# A minibinder against a Maf-like protein

The target is a Maf-like protein from an Anaerolineae bacterium.

Target sequence: MIIAADTAVVDQGRLLGKPRDALEAEQMLRQLRGRTHQVWTGVAVLDTQDGRLEVDAAVTDVPMRDYTDEEIAAYISSGDPFDKAGAYAIQNQEFRPVLTRTGCYANVVGLPLCHLLRTLRRLEIYPPQDVPYLCQTAHDYECGVFSSILRA

Starting binder: QKKFKLKKNSSIILIKMDGYAKSPNSIGKIPAENAKKVLEIVKESKTDDVDEIKKIVKKHFPNAIVFVFNPNDDDDNDDKQYKLLKKLFQ

A model of the two together, with the target as the first chain:
């Protein structure tokens, strides 16, 4: 079996990549400040036994905190933004860029496990583990959306 | 009722395409199209050799990270997302 995933930060219908330098990181963080943007992940699974391929997309609304210019400068000087799409990591405990953690946290981290599970189920593949439980435990996060994702 | 069952010595391949975006005006559906496209390329190659699959993926998507694992084998990979995905199949 082969699994592929691609994740993008999307604001106002435009993709935000990784910042090339401190100036671009500042511009991205100012653009996102105090607003809600989206994180999209495409998930695909190829069953190598029969050649069946299934695809799914996760979208999560990400409300950003109204962080100050001083907080932006400190975060950029830490170096954390430069390997991150949209110049932020939801898991950063000092900057804490996200206002509320509603929706699929795993998607914002980069691998939406419930969307992967429902894609596997469409291929009649049933992992033995309780995926919502594993996801919540691993991320130390109480998920409010796993039931609705798995019901679809 | 079908249960997840791996053949002895079989592997699971994870391809992580990190921020593969082409255009500032692209729509948020591109991640699903990219994930599909890499698997279509691998399917069309008609190989099941893991090393050949890695080469094909890297040729078309140079920034992709390819993880290979058997859920029942021990390994020393410290990547947190890889470890979590491996647990799903144990």
């Amino acid at each position: 079996m082969i699994i592929a995933a691609d994740t993008a930060v999307v604001d106002q219908g435009r993709l935000l990549g990784k910042p090339r330098d401190a100036l671009e990181a500042e511009q991205m963080l100012r653009q996102l400040r105090g607003r809600t943007h989206q994180v999209w992940t495409g998930v695909a699974v190829l069953d190598t036994q029969d050649g069946r391929l299934e695809v799914d997309a996760a979208v999560t609304d990400v409300p950003m905190r109204d962080y100050t210019d001083e907080e932006i400068a400190a975060y950029i000087s830490s170096g954390d933004p430069f390997d991150k799409a949209g110049a932020y990591a939801i898991q950063n405990q000092e900057f804490r860029p996200v206002l509320t953690r509603t929706g699929c946290y795993a998607n914002v981290v980069g691998l939406p496990l419930c969307h992967l599970l429902r894609t596997l189920r469409r291929l009649e593949i049933y992992p033995p583990q309780d995926v919502p439980y594993l996801c919540q435990t691993a991320h130390d996060y109480e998920c409010g959306v796993f039931s609705s994702i798995l019901r679809a | 009722q079908k249960k997840f069952k791996l053949k002895k010595n079989s592997s699971i391949i994870l391809i992580k395409m990190d921020g593969y975006a082409k255009s500032p005006n692209s729509i948020g559906k591109i991640p699903a199209e990219n994930a599909k496209k890499v698997l279509e390329i691998v399917k069309e190659s008609k190989t099941d050799d893991v090393d050949e699959i890695k080469k094909i993926v890297k040729k078309h998507f140079p920034n992709a990270i390819v993880f290979v694992f058997n859920p029942n084998d021990d390994d020393d990979n410290d990547d947190k997302q890889y470890k979590l995905l491996k647990k799903l199949f144990q």

All structures and effects described here come from prediction, and no binding was measured.

## Strand 1 and the flanking helices

The first design makes three substitutions in the binder: L14V in strand 1, and P24D and L39F in helix 1. L14 rests on target I3, P24 grazes target R14, and L39 lies against target I2, A4, A44, V45, L46 and L53. Predicted binding is reduced, so the starting binder remains the incumbent. V14 and F39 keep the same partners and D24 has no stable one, while the salt bridge from binder D18 to target K18 is lost. The bulkier ring at 39 may displace the helix, but no substitution can be blamed individually.

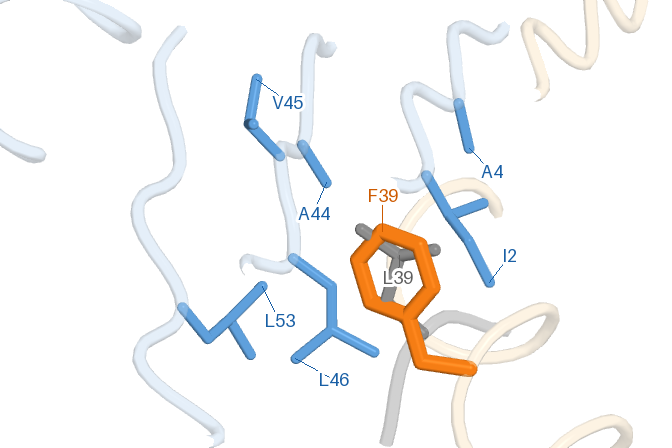
L39F beside target I2, A4, A44, V45, L46 and L53, with the old side chain gray, the new one orange and target residues blue. In every panel, a dashed line is a polar contact in that particular model; the text counts only contacts that most of the models share.

V38I enlarges a helix 1 residue that only brushes target A4. Predicted binding is unchanged, and valine stays. Isoleucine meets A4 just as lightly, so its extra carbon probably buries little surface.

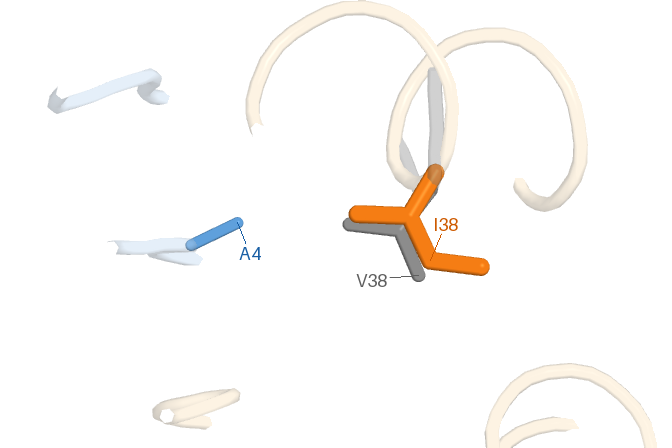
V38I near target A4.

In helix 3, L88I alters a leucine that contacts target L113, V131 and L134. The complex is predicted to be about as stable as before, and the substitution is not kept. I88 trades L134 for target P127, suggesting that this nonpolar patch accepts either branching pattern.

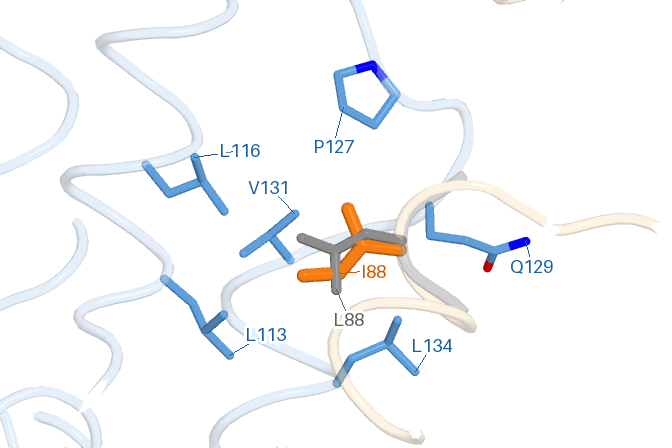
L88I with target L113, L116, P127, Q129, V131 and L134.

L14M puts a longer, flexible side chain at the strand position that rests on target I3. Predicted binding stays level, leaving the incumbent in place. Methionine keeps I3 and also reaches target L111, a gain perhaps offset by the cost of immobilizing it.

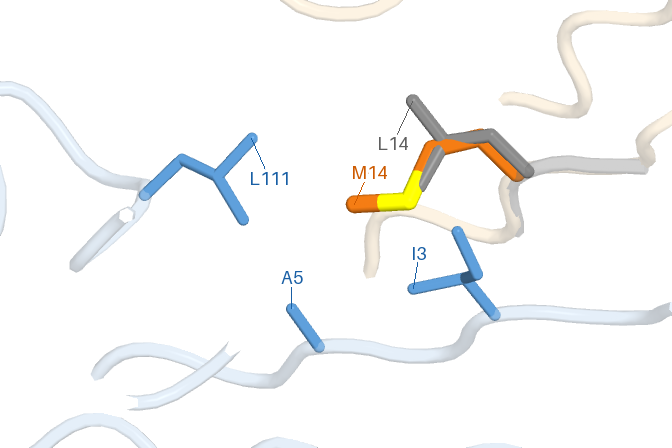
L14M with target I3, A5 and L111.

## Around the target's first strand

P31V replaces a helix 1 proline that touches target D6, W40 and T41. The substitution is predicted to stabilize the complex, and this design becomes the incumbent. V31 lies across target A4, A5, D6, G42, V43 and A44. New hydrogen bonds link the backbone of binder S11 to target M1 and that of binder A21 to target D6, although binder N34 loses its bond to D6. A compact nonpolar group plausibly suits this surface of mostly small residues, and removing proline also restores a backbone NH, which may help the helix settle.

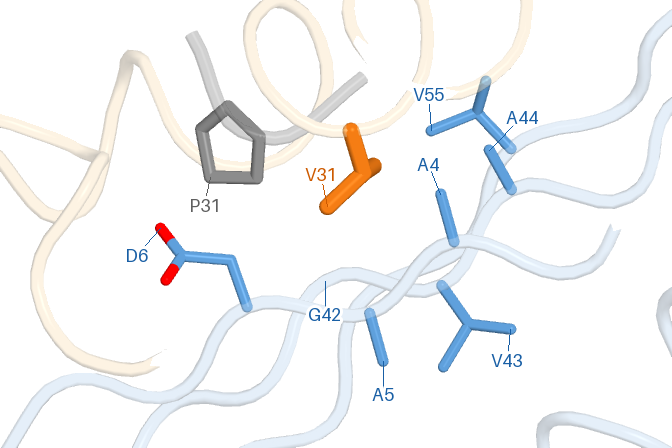
P31V, with the old binder laid onto the new pose, beside target A4, A5, D6, G42, V43, A44 and V55.

The next design combines K16M, A32F and F89Y. In strand 1, K16 hydrogen-bonds to target T7 and touches G110. A32 in helix 1 skims target A44, L53 and V55, while F89 in helix 3 nestles against target M1, I3 and L120. Predicted binding is greatly reduced, and all three are discarded. The binder shifts, losing the bonds made by its S11 and A21. M16 cannot make the side-chain bond to T7, F32 presses against target V55 and D56, and Y89 retains only L120. A lost polar partner, added bulk and a hydroxyl in a nonpolar site could each contribute.

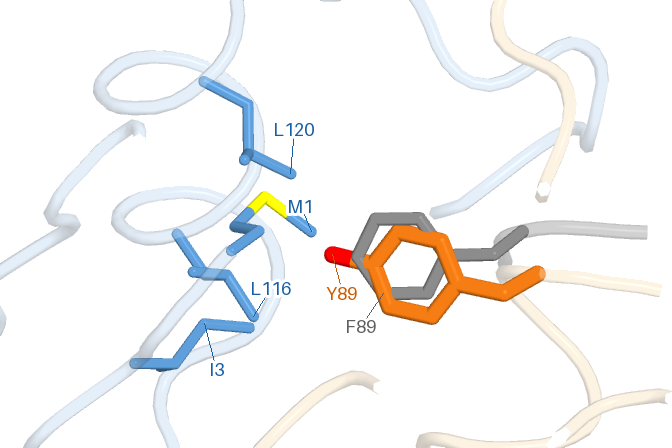
F89Y with target M1, I3, L116 and L120.

S11L, V31H and K80M follow together. S11 pairs through its backbone with target M1, V31 covers target A4 to D6 and G42 to A44, and K80 in helix 3 hydrogen-bonds to the backbone of target A138. This combination is predicted to destabilize the complex severely, so the incumbent stands. L11 preserves the pairing, and M80 touches A138 without the bond. H31 bonds to the backbone of D6 but otherwise meets only D6 and G42, and binder M17 loses its backbone bond to target T7. Histidine may be too large and polar for the valine's site, though its effect is not isolated.

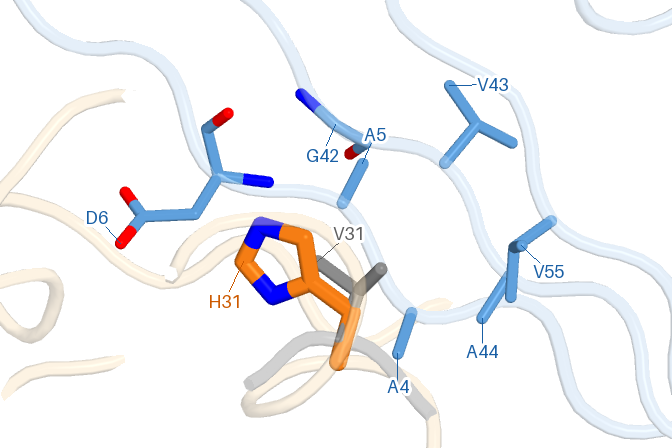
V31H with target A4, A5, D6, G42, V43, A44 and V55.

Another design joins L14F, K16Q and N34L. In the incumbent, L14 touches target I3, K16 engages target T7 and G110, and N34 in helix 1 makes glancing contact with target A4. Predicted binding is improved, and all three pass into the new incumbent. F14 spans I3 and target L111, while L34 sits firmly on A4. Q16 keeps the T7 bond, adds one to the backbone of G110 and leans on target A5. Fuller nonpolar coverage and a well-partnered amide probably help, but the credit belongs to the set: methionine at 14 also reached L111, without benefit.

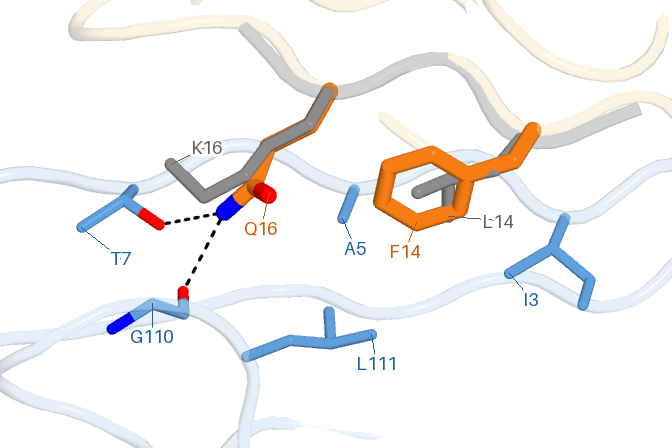
K16Q and L14F with target I3, A5, T7, G110 and L111.

## Along strand 1

K3Q, I13V and D18M alter the N-terminal loop and the strand. K3 has no lasting partner, I13 pairs with the backbone of target M1 and I3 while touching I2, and D18 forms a salt bridge with target K18. There is no appreciable change in predicted binding, and none is adopted. Q3 stays free, V13 loses I2 but preserves the pairing, and M18 exchanges the salt bridge for contact with target T7. The intact backbone bonds may explain the tolerance.

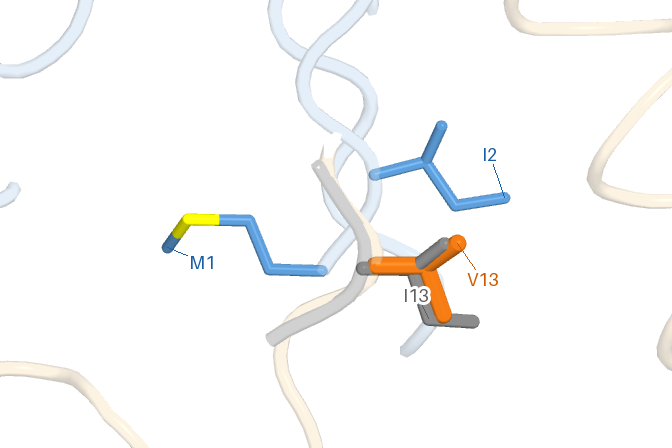
I13V with target M1 and I2.

D18V alone also removes the charge that pairs with target K18. Predicted binding again holds steady, and aspartate is retained. V18 lies against target K18 and A85, so either the salt bridge is worth little or nonpolar contact compensates for it.

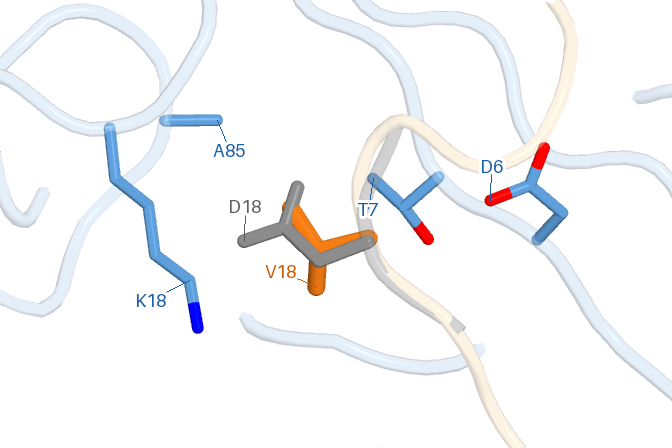
D18V with target D6, T7, K18 and A85.

## Helix 3 and the periphery

K80L replaces the lysine that touches target A138 and bonds to its backbone. The substitution is predicted neither to stabilize nor to destabilize the complex, and is dropped. L80 only skirts target A138 and H139, implying that the hydrogen bond is dispensable.

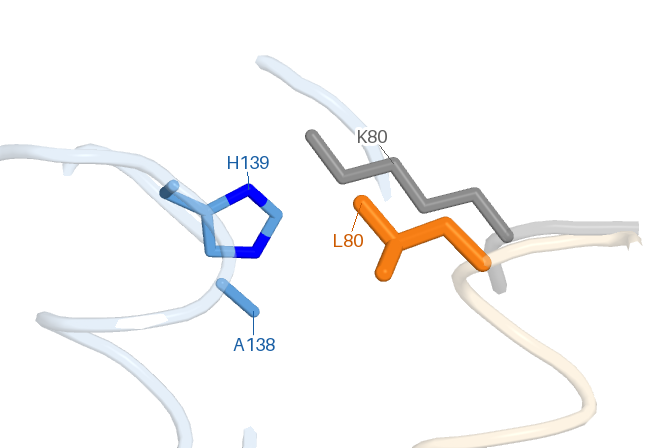
K80L near target A138 and H139.

Q81S shortens the neighboring residue, which lightly touches target G110 and L111. The incumbent stays, as predicted binding is unaffected. Serine makes no persistent contact, and there was probably little to lose.

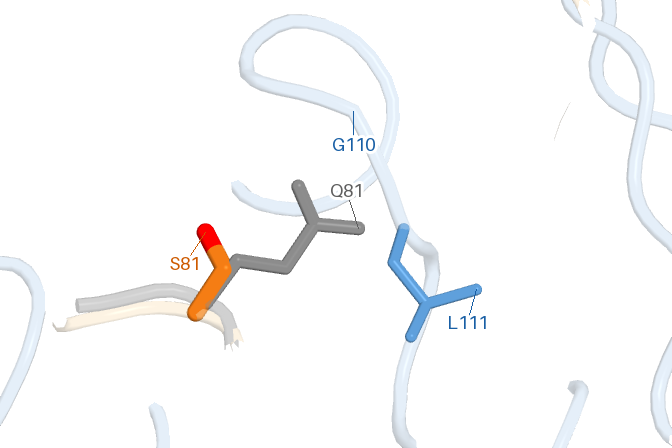
Q81S near target G110 and L111.

K5E reverses the charge of a loop residue lying against target E124. Predicted binding is essentially the same, so lysine remains. E5 has no steady partner; a mobile loop can presumably turn it away from the target's acidic residues at little cost.

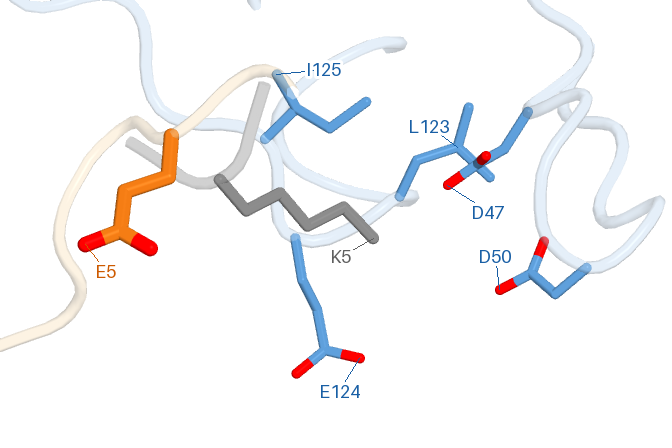
K5E with target D47, D50, L123, E124 and I125.

P24E changes a helix 1 proline that now contacts target V10 and W40. This leaves predicted binding unchanged and is not carried forward. Glutamate keeps both contacts, perhaps through the nonpolar stem of its side chain.

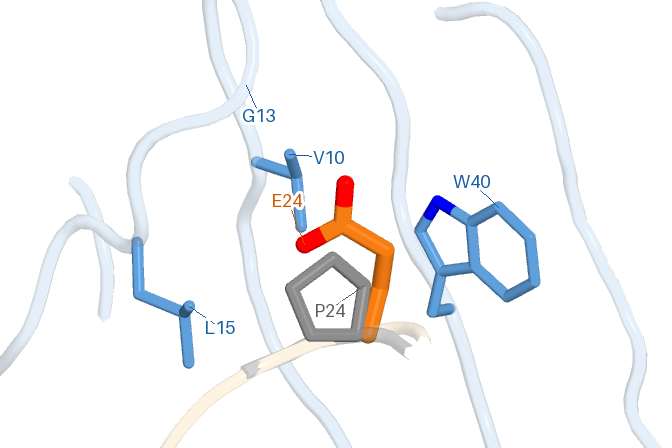
P24E with target V10, G13, L15 and W40.

I12L, L84Q and L88A change the strand and helix 3 together. I12 brushes target M1 and I3, L84 fits against target L113, L134 and A138, and L88 meets target V131. Predicted binding is sharply reduced, and the incumbent is kept. L12 sits closer to M1 and I3, but Q84 holds only A138, A88 scarcely reaches the target, and binder K87 loses target L134. Stripping hydrophobic bulk from helix 3 is the likely cause, although the substitutions are not tested separately.

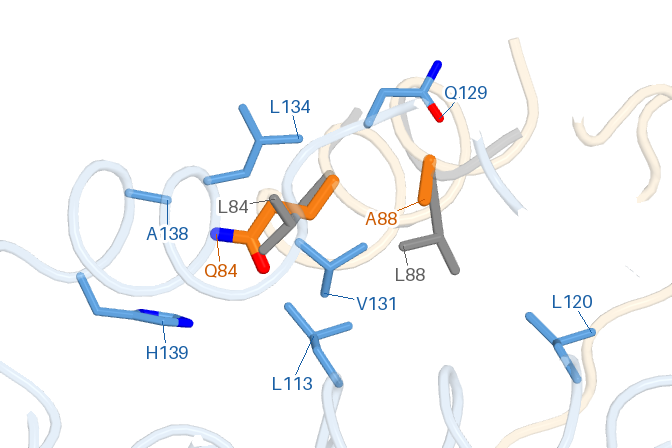
L84Q and L88A with target L113, L120, Q129, V131, L134, A138 and H139.

## What the target asks of a binder

The best design carries L14F, K16Q, P31V and N34L. It has a confidently modelled interface and better predicted binding than the starting binder.

Final binder: QKKFKLKKNSSIIFIQMDGYAKSPNSIGKIVAELAKKVLEIVKESKTDDVDEIKKIVKKHFPNAIVFVFNPNDDDDNDDKQYKLLKKLFQ

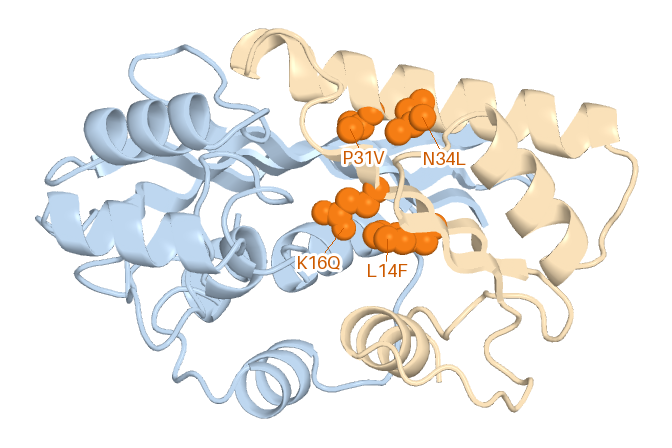
The final complex, with the target pale blue, the binder pale orange and the side chains that differ from the start as orange spheres.

The predictions favor a strand whose backbone, at binder positions 11, 13, 15 and 17, pairs with target M1 to T7. They favor a compact nonpolar residue at 31, where valine gives the only gain traced to a single substitution. As a group, they also favor an aromatic ring at 14, a hydrogen-bonding amide at 16 and leucine at 34. On helix 3, the preferred residues are leucine at 84, leucine or isoleucine at 88 and phenylalanine at 89, covering the target's nonpolar surface around I3, L113, L120, V131 and L134.

Binder positions 5, 18, 24, 38, 80 and 81 tolerate the single substitutions tried, with no predicted gain. The changes to avoid are inferred only from combined designs: large rings at 31, 32 or 39, loss of hydrogen bonding at 16, and smaller or more polar side chains on the hydrophobic face of helix 3.